# A nanobody against a Streptomyces peptidoglycan-binding domain

The target is a peptidoglycan-binding domain-containing protein from an unclassified Streptomyces.

Target sequence, possibly one domain of the protein: MTVIPSTSGVSAAGIEAQCSLVRASRDLGHAGMNPGTVDGIFGRNSQNAMREFQRWVNRTFGAGSVAEDGLPGPESWPYLRRFF

Starting nanobody, numbered sequentially along the chain: QVQLQESGGGLVQAGGSLRLSCAASGNIFSKYLIGWYRQAPGKERELVASIFNDGLANYADSVKGRFTISRDNAKNTVYLQMNSLKPEDTAVYYCAALDFALGGGSWREPEAYDYWGQGTQVTVSS

Predicted structure:
């Protein structure tokens, strides 16, 4: 998946990103990465969880590795897909 | 480019302990997730333990409470302390490194890992 999820409607990219964030929250022991409900709508809770994930990426693999914008784009999807 | 060298395997009686080491070249702690896998005869490689760059560790259910993964940043080395060993722990143990940024499969799958050591045999007698 390389597509940025819709922030207002159900999308396949939204579901994939939310599922991966749930798994990342579990695997990394980081509750702030849990987006809550997996409904495919990448709203505020999903974006906040994604931003926490992006901060973890930058802390772990080096500052500036990904944008901390709360959206899984081409830079962030490779890291997020590790949690599929 | 990363090279990985396992050491510390051997023969031990059930209930005993071993400590495996994985020495790595290069800047392993800034780039790679490090995992220990094991493979018994006739079985597929299975994840034993992993350690992320920030020190977070994960364990297979079958080894929780008995095995501990750790890292020494100064020595660029990852360790697997194996306590209360059982005959079913008998396997070749492999150290593996995954470049998280390259994308691809799940960090839990051996196919996702980019570099592998040659393995060290652990044999637990009853």
């Amino acid at each position: 998946m390389t597509v940025i999820p819709s922030t207002s409607g159900v999308s396949a990219a939204g579901i994939e990103a939310q599922c991966s964030l749930v798994r990342a929250s579990r695997d990394l022991g980081h509750a702030g990465m849990n987006p809550g409900t997996v409904d495919g709508i990448f709203g505020r809770n999903s974006q906040n969880a994604m931003r926490e994930f992006q901060r973890w990426v930058n802390r772990t693999f080096g500052a500036g590795s990904v944008a901390e914008d709360g959206l899984p784009g081409p830079e962030s999807w490779p890291y997020l897909r590790r949690f599929f | 480019q990363v090279q990985l060298q396992e050491s510390g395997g051997g023969l031990v009686q059930a209930g005993g302990s071993l400590r495996l080491s994985c020495a790595a070249s290069g800047n392993i702690f800034s780039k790679y997730l490090i995992g220990w896998y094991r493979q018994a005869p006739g079985k597929e490689r299975e994840l034993v333990a992993s350690i992320f760059n920030d020190g977070l560790a994960n364990y297979a259910d079958s080894v929780k409470g008995r095995f501990t993964i750790s890292r020494d940043n100064a020595k660029n080395t990852v360790y697997l302390q194996m306590n209360s060993l059982k005959p079913e722990d008998t396997a070749v143990y492999y150290c593996a490194a995954l470049d998280f940024a390259l994308g691809g499969g799940s960090w839990r799958e051996p196919e996702a890992y980019d570099y592998w050591g040659q393995g060290t045999q652990v044999t637990v007698s009853s």

Every structure, and every gain or loss in binding, is computed rather than measured.

## CDR3 and the CDR2 patch

We begin with Gly104Arg and Trp107Phe in the binder's CDR3, and this variant is predicted to underperform the starting design. Phenylalanine still rests against target Asp27 and Phe83, but it lacks tryptophan's ring NH, and the hydrogen bond to Asp27 disappears. Arg104 only grazes target Arg82, while the backbone bond from binder Gly103 shifts from Arg82 to Arg81. The missing bond to Asp27 is a plausible cost, though we cannot separate the substitutions. The starting design remains our template.

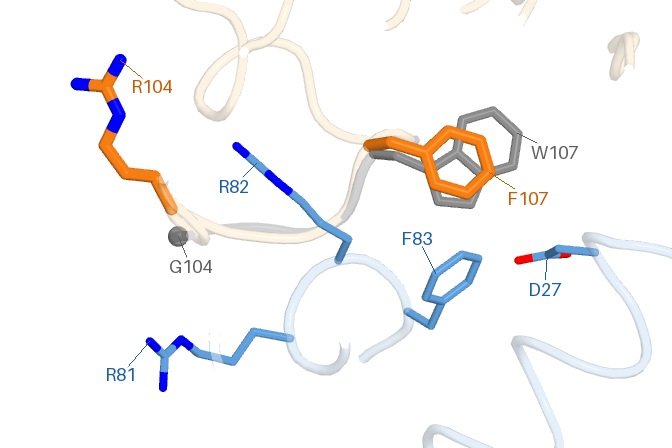
Trp107Phe and Gly104Arg near target Asp27, Arg81, Arg82 and Phe83, with old side chains gray, new ones orange and target residues blue. These views use one predicted model apiece and draw its polar contacts as dashes; some don't hold up in repeat predictions, and the text doesn't count them.

Swapping in Phe52Tyr and Leu56Phe, both in CDR2, is expected to give a stronger binder. Tyr52 keeps the old packing on target Leu28 and Trp56 and also reaches Thr60 and Phe61. Phe56 lies against Leu28, as leucine did. Broader coverage of this largely hydrophobic patch may outweigh the loss of binder Gly103's bond to target Arg82. This variant becomes the template.

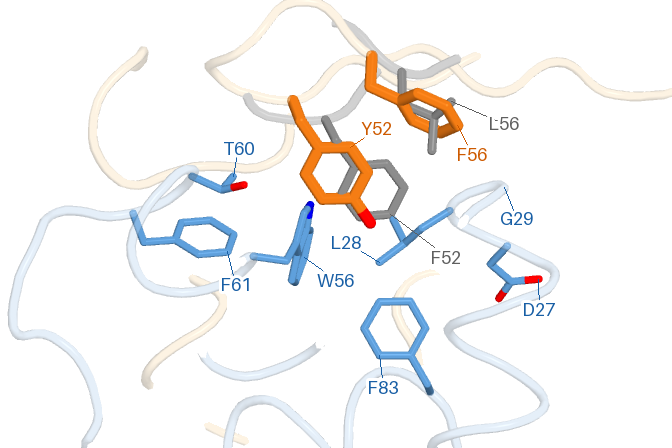
Phe52Tyr and Leu56Phe with target Leu28, Trp56, Thr60 and Phe61.

For binding, Phe56Gln with Trp107Asn is predicted to be detrimental. Gln56 still touches target Leu28. Asn107 keeps the backbone bond to target Arg82 but gives up the hydrogen bond to Asp27 and the packing on Asp27 and Phe83. Binder Tyr52 takes up those contacts and leaves target Trp56, Thr60 and Phe61, apparently covering one patch at the expense of another. We keep the template.

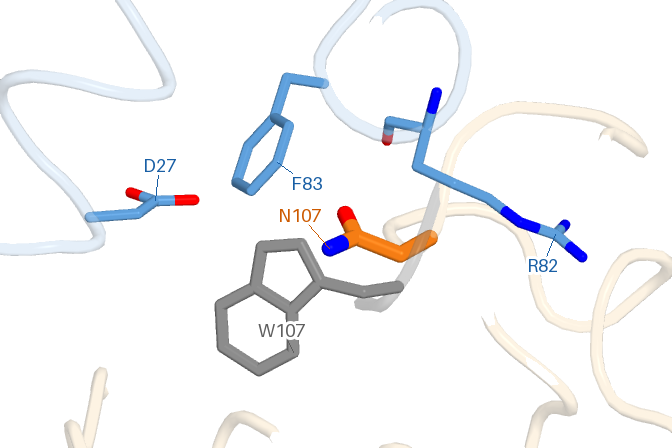
Trp107Asn beside target Asp27, Arg82 and Phe83.

## In and around the aromatic pocket

If we introduce Asn53His, Phe100Tyr and Gly103Val, the computed verdict is severe impairment. The variant has no reliable docked position, so we can only reason from the template. There, binder Asn53 bonds to the backbone of target Thr60, and Gly103 skims Pro78, Arg81 and Arg82. Binder Phe100 sits among target Trp56, Phe61, Tyr79, Arg82 and Phe83. An added hydroxyl may suit that pocket poorly, but the other substitutions could also be responsible.

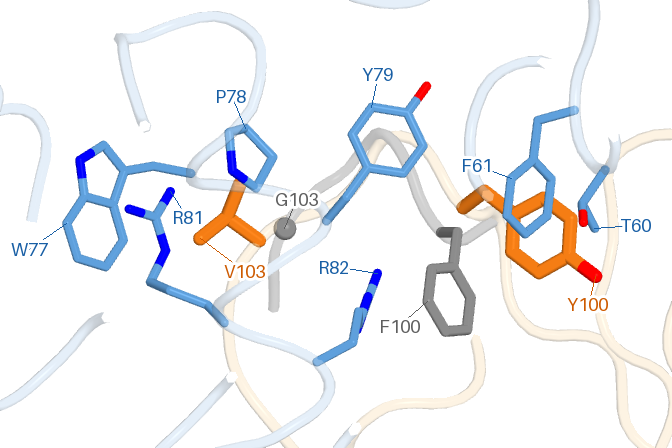
Phe100Tyr and Gly103Val near target Phe61, Pro78, Tyr79 and Arg82, with the variant laid onto the template's pose.

Next we assess Phe56Ser with Gly103Asp, and the modelled binder falls short of the template. Asp103 forms a salt bridge with target Arg81, and binder Leu102 gains a backbone bond to Arg82. Ser56, however, loses hold of target Leu28. An exposed salt bridge may not repay the lost hydrophobic contact, or the loop may miss glycine's flexibility.

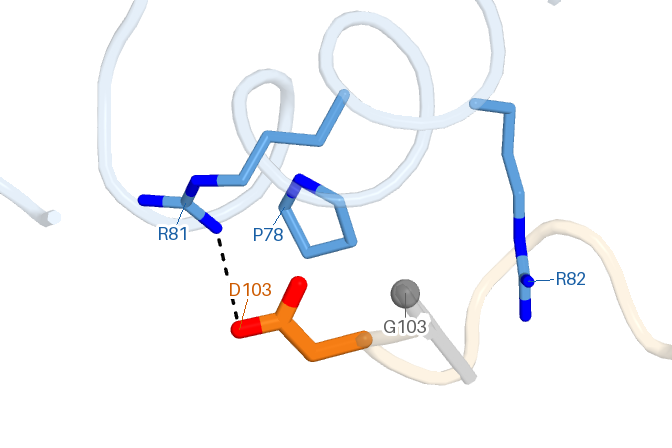
Gly103Asp beside target Pro78, Arg81 and Arg82.

Bringing in Phe100Met and Gly105Asp should, by the prediction, leave a much weaker binder, and no dependable pose emerges. Methionine is hydrophobic, but offers the target's aromatic pocket no flat ring. Binder Gly105 bonds to target Arg82 through its backbone, and adding a side chain could disturb that close approach.

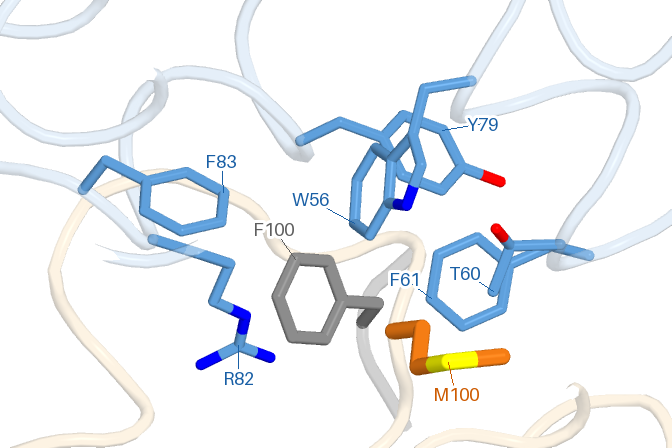
Phe100Met among target Trp56, Phe61, Tyr79, Arg82 and Phe83, with the variant superimposed on the template's pose.

The combination of Phe100Leu, Gly103Ala and Ala112Lys is computed to be strongly detrimental, and its placement is uncertain. Leucine may fill the pocket less well than phenylalanine, and alanine restricts the loop more than glycine. Binder Ala112 lies just at the edge of target Arg82, so lysine there could bring like charges together.

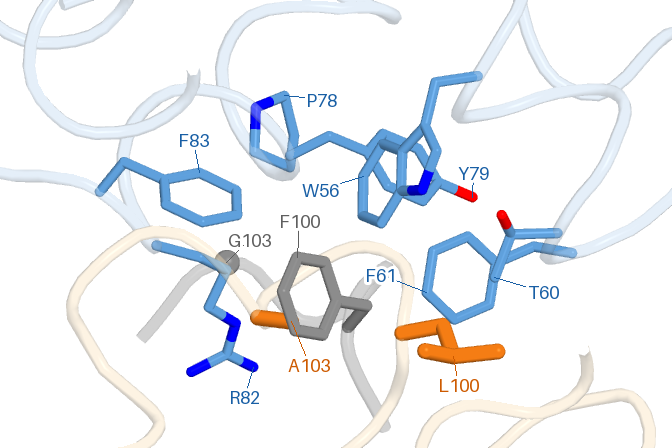
Phe100Leu and Gly103Ala near target Trp56, Phe61, Pro78 and Tyr79, overlaid on the template's pose.

With Phe56Trp and Ala101Val, the prediction is a large impairment, without a trustworthy complex. In the template, binder Phe56 rests on target Leu28 and binder Ala101 on target Tyr79. Both substitutions add bulk where surfaces already meet, so crowding is a reasonable guess. The template still stands.

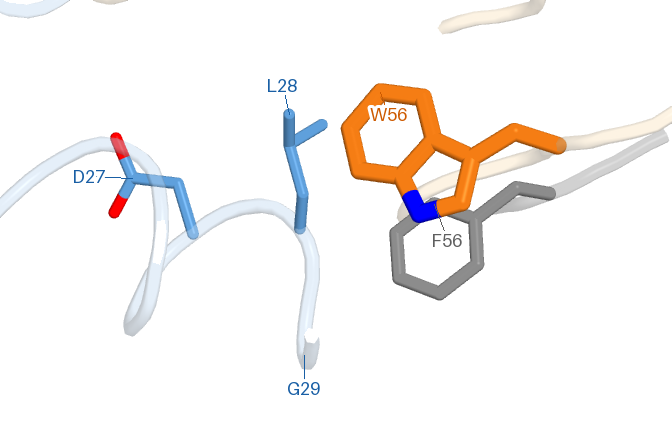
Phe56Trp next to target Asp27, Leu28 and Gly29.

## The loop along target Arg82

Now we assess Ser30Thr in CDR1 with Gly104Pro and Trp107Phe, and the binder is predicted to underperform by a wide margin. Thr30, like serine, only brushes target Thr60 and Phe61. Binder Leu102, Gly103, Pro104 and Ser106 all gain hydrogen bonds to target Arg82. Yet Phe107 cannot bond to target Asp27, and binder Tyr52 slips off target Thr60 and Phe61. These losses may matter, though the contacts hardly explain so large a drop. More hydrogen bonds need not mean a better design.

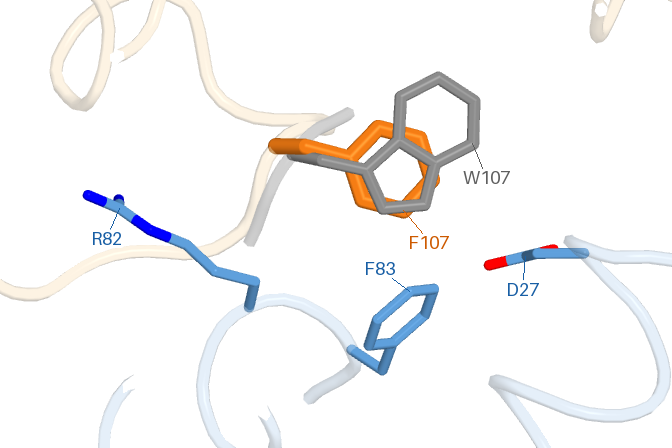
Trp107Phe against target Asp27, Arg82 and Phe83.

Swapping in Leu98Glu and Leu102Gln is expected to weaken binding greatly, and the model cannot place this variant with confidence. In the template, binder Leu98 packs against target Arg82 and Leu102 touches it lightly. Glutamate might seem a natural partner, but arginine also has a hydrocarbon stem, and nonpolar cover may serve it better here.

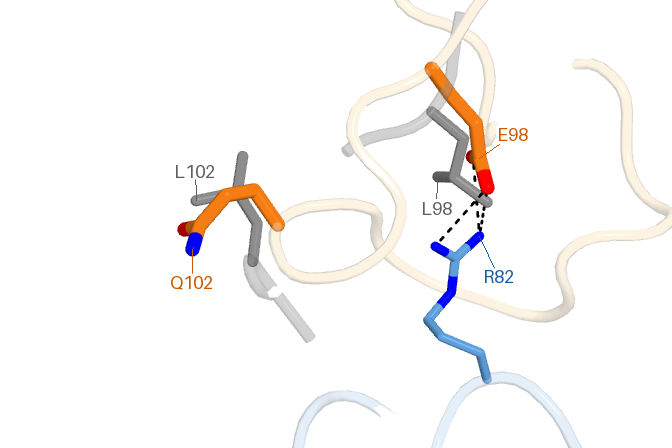
Leu98Glu and Leu102Gln around target Arg82.

Asp99Ser together with Ser106Thr is predicted to be very detrimental, again leaving the pose unresolved. Binder Asp99 bonds to target Arg82 through its backbone, which serine could also do. Binder Ser106 only skirts target Arg81, Arg82 and Phe84. Threonine's branch might distort the loop, but the contacts give no clear explanation, and the template is unchanged.

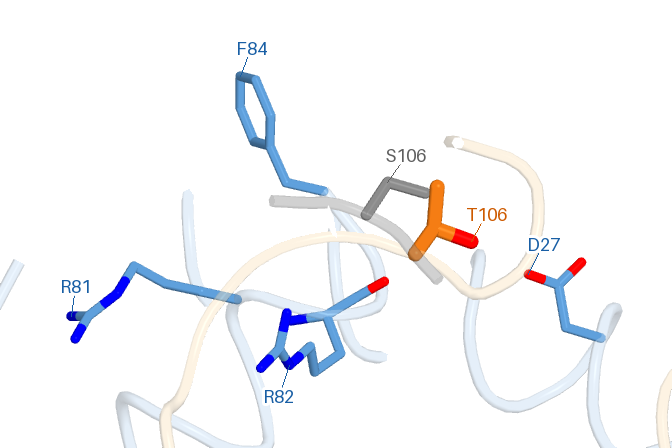
Ser106Thr near target Arg81, Arg82 and Phe84, with the variant placed on the template's pose.

## The rim at target Thr60 and Phe61

If Asn53Tyr, Asp99Phe and Gly104Arg are introduced, the computed verdict is improvement. Tyr53 gives up asparagine's bond to target Thr60 and keeps only a glancing contact. Phe99 retains the backbone bond to target Arg82, so that bond does not need aspartate. Arg104 gains its own backbone bond to Arg82, while binder Gly103 now bonds to target Arg81 and binder Lys31 to the backbone of target Phe61.

The loops may simply sit better as a whole. Gly104Arg also appeared in our opening variant, which suggests that its effect depends on its company. All three substitutions enter the template.

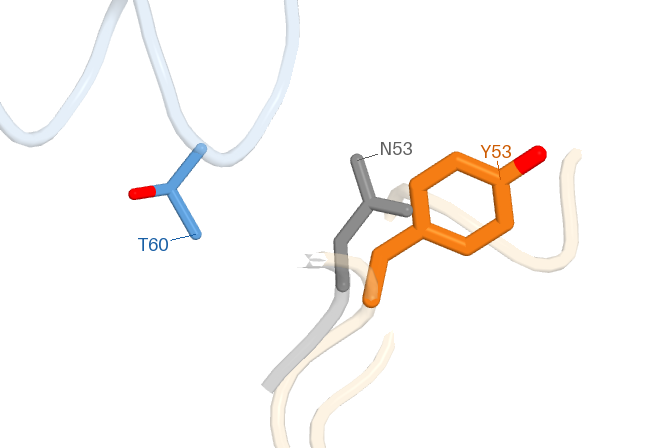
Asn53Tyr beside target Thr60.

We assess Ile28Ser and Ser30Arg in CDR1, and the binder is predicted to outperform the new template. Binder position 28 makes no lasting contact with either side chain. Ser30 only grazed target Thr60 and Phe61, whereas Arg30 packs on Phe61 and bonds to the backbone of target Arg59 and Thr60. Carbonyls at the end of a helix are good partners for arginine's long, positive side chain. That makes Arg30 the likelier contributor, although it is not tested alone. We carry both forward.

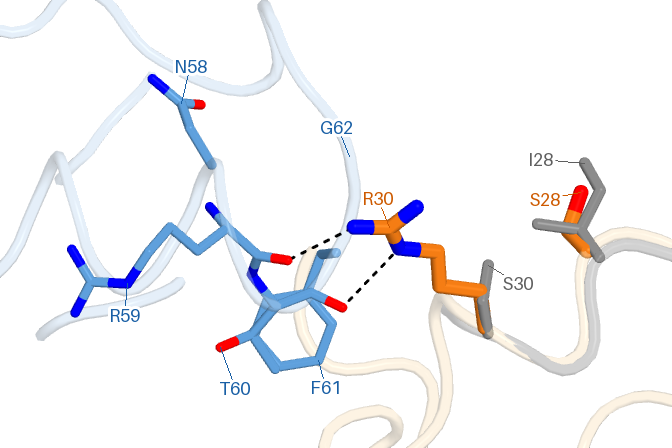
Ser30Arg and Ile28Ser, shown with target Arg59, Thr60 and Phe61.

Putting in Tyr53Lys and Gly105Asp is expected to make a far weaker binder, with no credible pose. Binder Tyr53 has little contact with target Thr60 to lose, although lysine would add positive charge near target Arg59. Gly105Asp recurs from an earlier variant with the same outcome, which raises suspicion that it disrupts the backbone's approach to target Arg82.

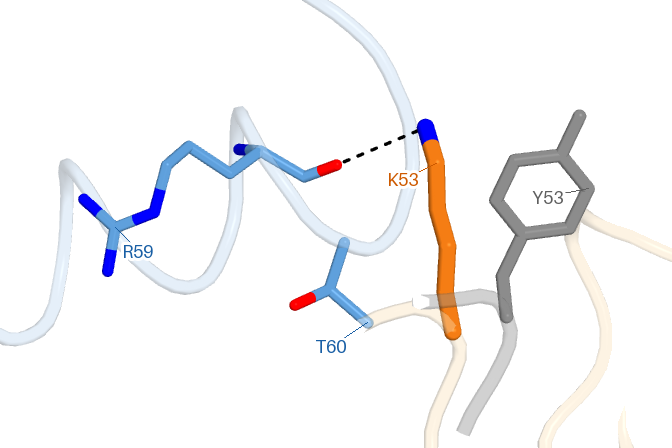
Tyr53Lys near target Arg59 and Thr60.

For binding, Arg30Leu with Tyr52Lys is modelled as highly detrimental, and the docking becomes unreliable. Leucine cannot donate the side-chain hydrogen bonds that binder Arg30 makes to the target's helix end. Lysine puts a charge where the ring of binder Tyr52 covers target Leu28, Trp56, Thr60 and Phe61. Either could be costly, and we keep the template.

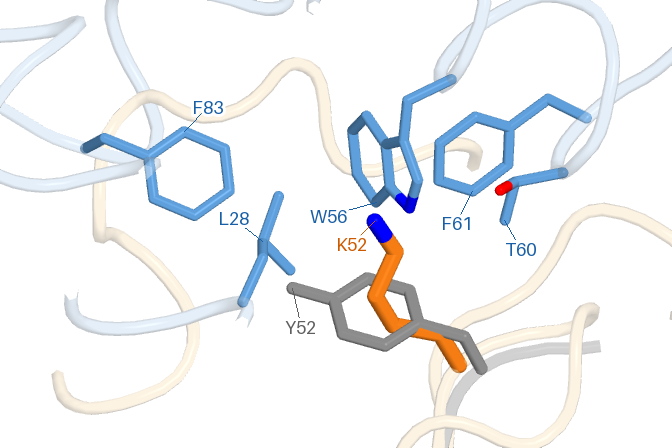
Tyr52Lys among target Leu28, Trp56, Thr60 and Phe61, with the variant laid onto the template's pose.

## CDR3 and the edge of CDR2

If we make Asp54Gly, Phe100Arg and Ala112Leu, the prediction is severe impairment, with no convincing complex. In the template, binder Asp54 and Ala112 make only passing contact with target Thr60 and Arg82, respectively. Phe100Arg is the natural suspect, because it replaces the ring in the aromatic pocket with a positive charge beside target Arg82.

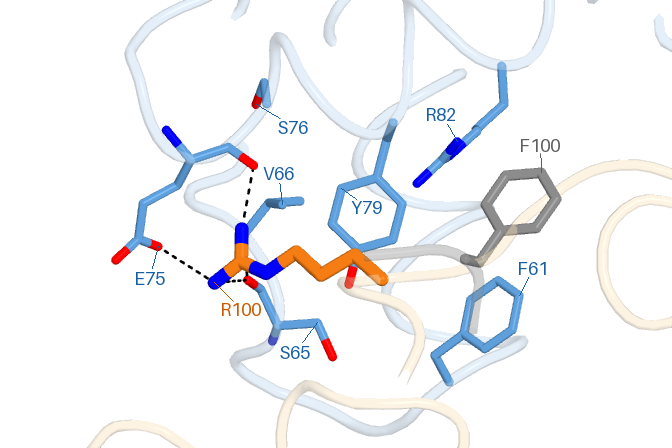
Phe100Arg with target Phe61, Glu75, Tyr79 and Arg82.

When we assess Arg104Trp and Ser106Tyr, the binder is predicted to fall far below the template, and its position is in doubt. In the template, the backbone of binder Arg104 bonds to target Arg82, and Ser106 now bonds to that residue's backbone. Large rings may not fit a stretch of loop that follows the target so closely.

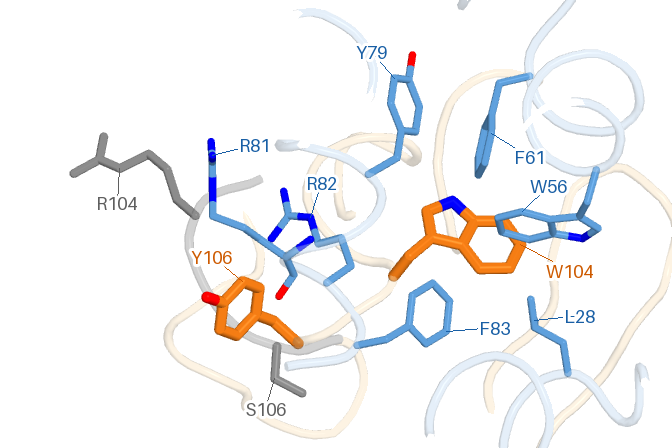
Arg104Trp and Ser106Tyr near target Tyr79, Arg81, Arg82 and Phe83, superimposed on the template's pose.

Swapping in Asn58Thr and Gly105Thr is expected to leave a much weaker binder. Here we do have a pose to read. Binder Asn58 bonds to the backbone of target Asp27, and the shorter threonine loses that bond. Thr105 loses glycine's backbone bond to target Arg82, and neighbouring Arg104 loses its bond too. This fits the idea that position 105 has little room for a side chain, though the loss at Asp27 may contribute. The template stays.

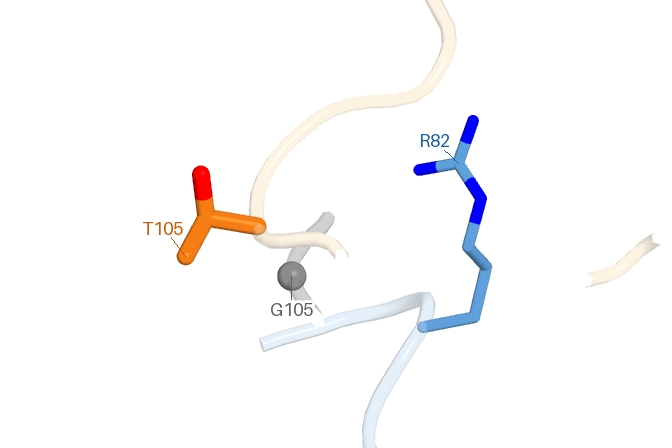
Gly105Thr beside target Arg82.

## The whole interface

The best design carries Ile28Ser, Ser30Arg, Phe52Tyr, Asn53Tyr, Leu56Phe, Asp99Phe and Gly104Arg. It is predicted to bind far better than the starting nanobody, with a confidently modelled interface.

Its sequence is: QVQLQESGGGLVQAGGSLRLSCAASGNSFRKYLIGWYRQAPGKERELVASIYYDGFANYADSVKGRFTISRDNAKNTVYLQMNSLKPEDTAVYYCAALFFALGRGSWREPEAYDYWGQGTQVTVSS

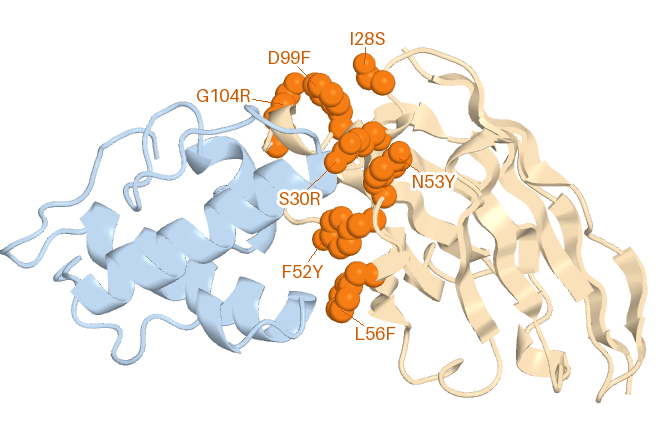
The final complex, with the target pale blue, the binder pale orange and side chains that differ from the start as orange spheres.

So what does this target want? Since substitutions always come in groups, our preferences at single positions are inferences. The predictions favor phenylalanine at binder position 100, in the pocket of target Trp56, Phe61, Tyr79, Arg82 and Phe83, with a small Ala101 beside it. They favor a CDR3 that follows target Arg82 with backbone hydrogen bonds, keeping Gly103, Gly105 and Ser106 small and Leu98 nonpolar. Binder Trp107 supplies both packing and a hydrogen bond to target Asp27. Binder Asn58 and Arg108 also engage Asp27, the latter through a salt bridge despite nearby target Arg26.

In CDR2, the predictions favor Tyr52 and Phe56 over the hydrophobic patch at target Leu28. In CDR1, they favor a long hydrogen-bond donor, Arg30, reaching the backbone of target Arg59 and Thr60.

They argue against replacing binder Phe100, Gly105 or Trp107, against polar residues at binder position 56, and against adding acids to CDR3 merely because the target offers arginines.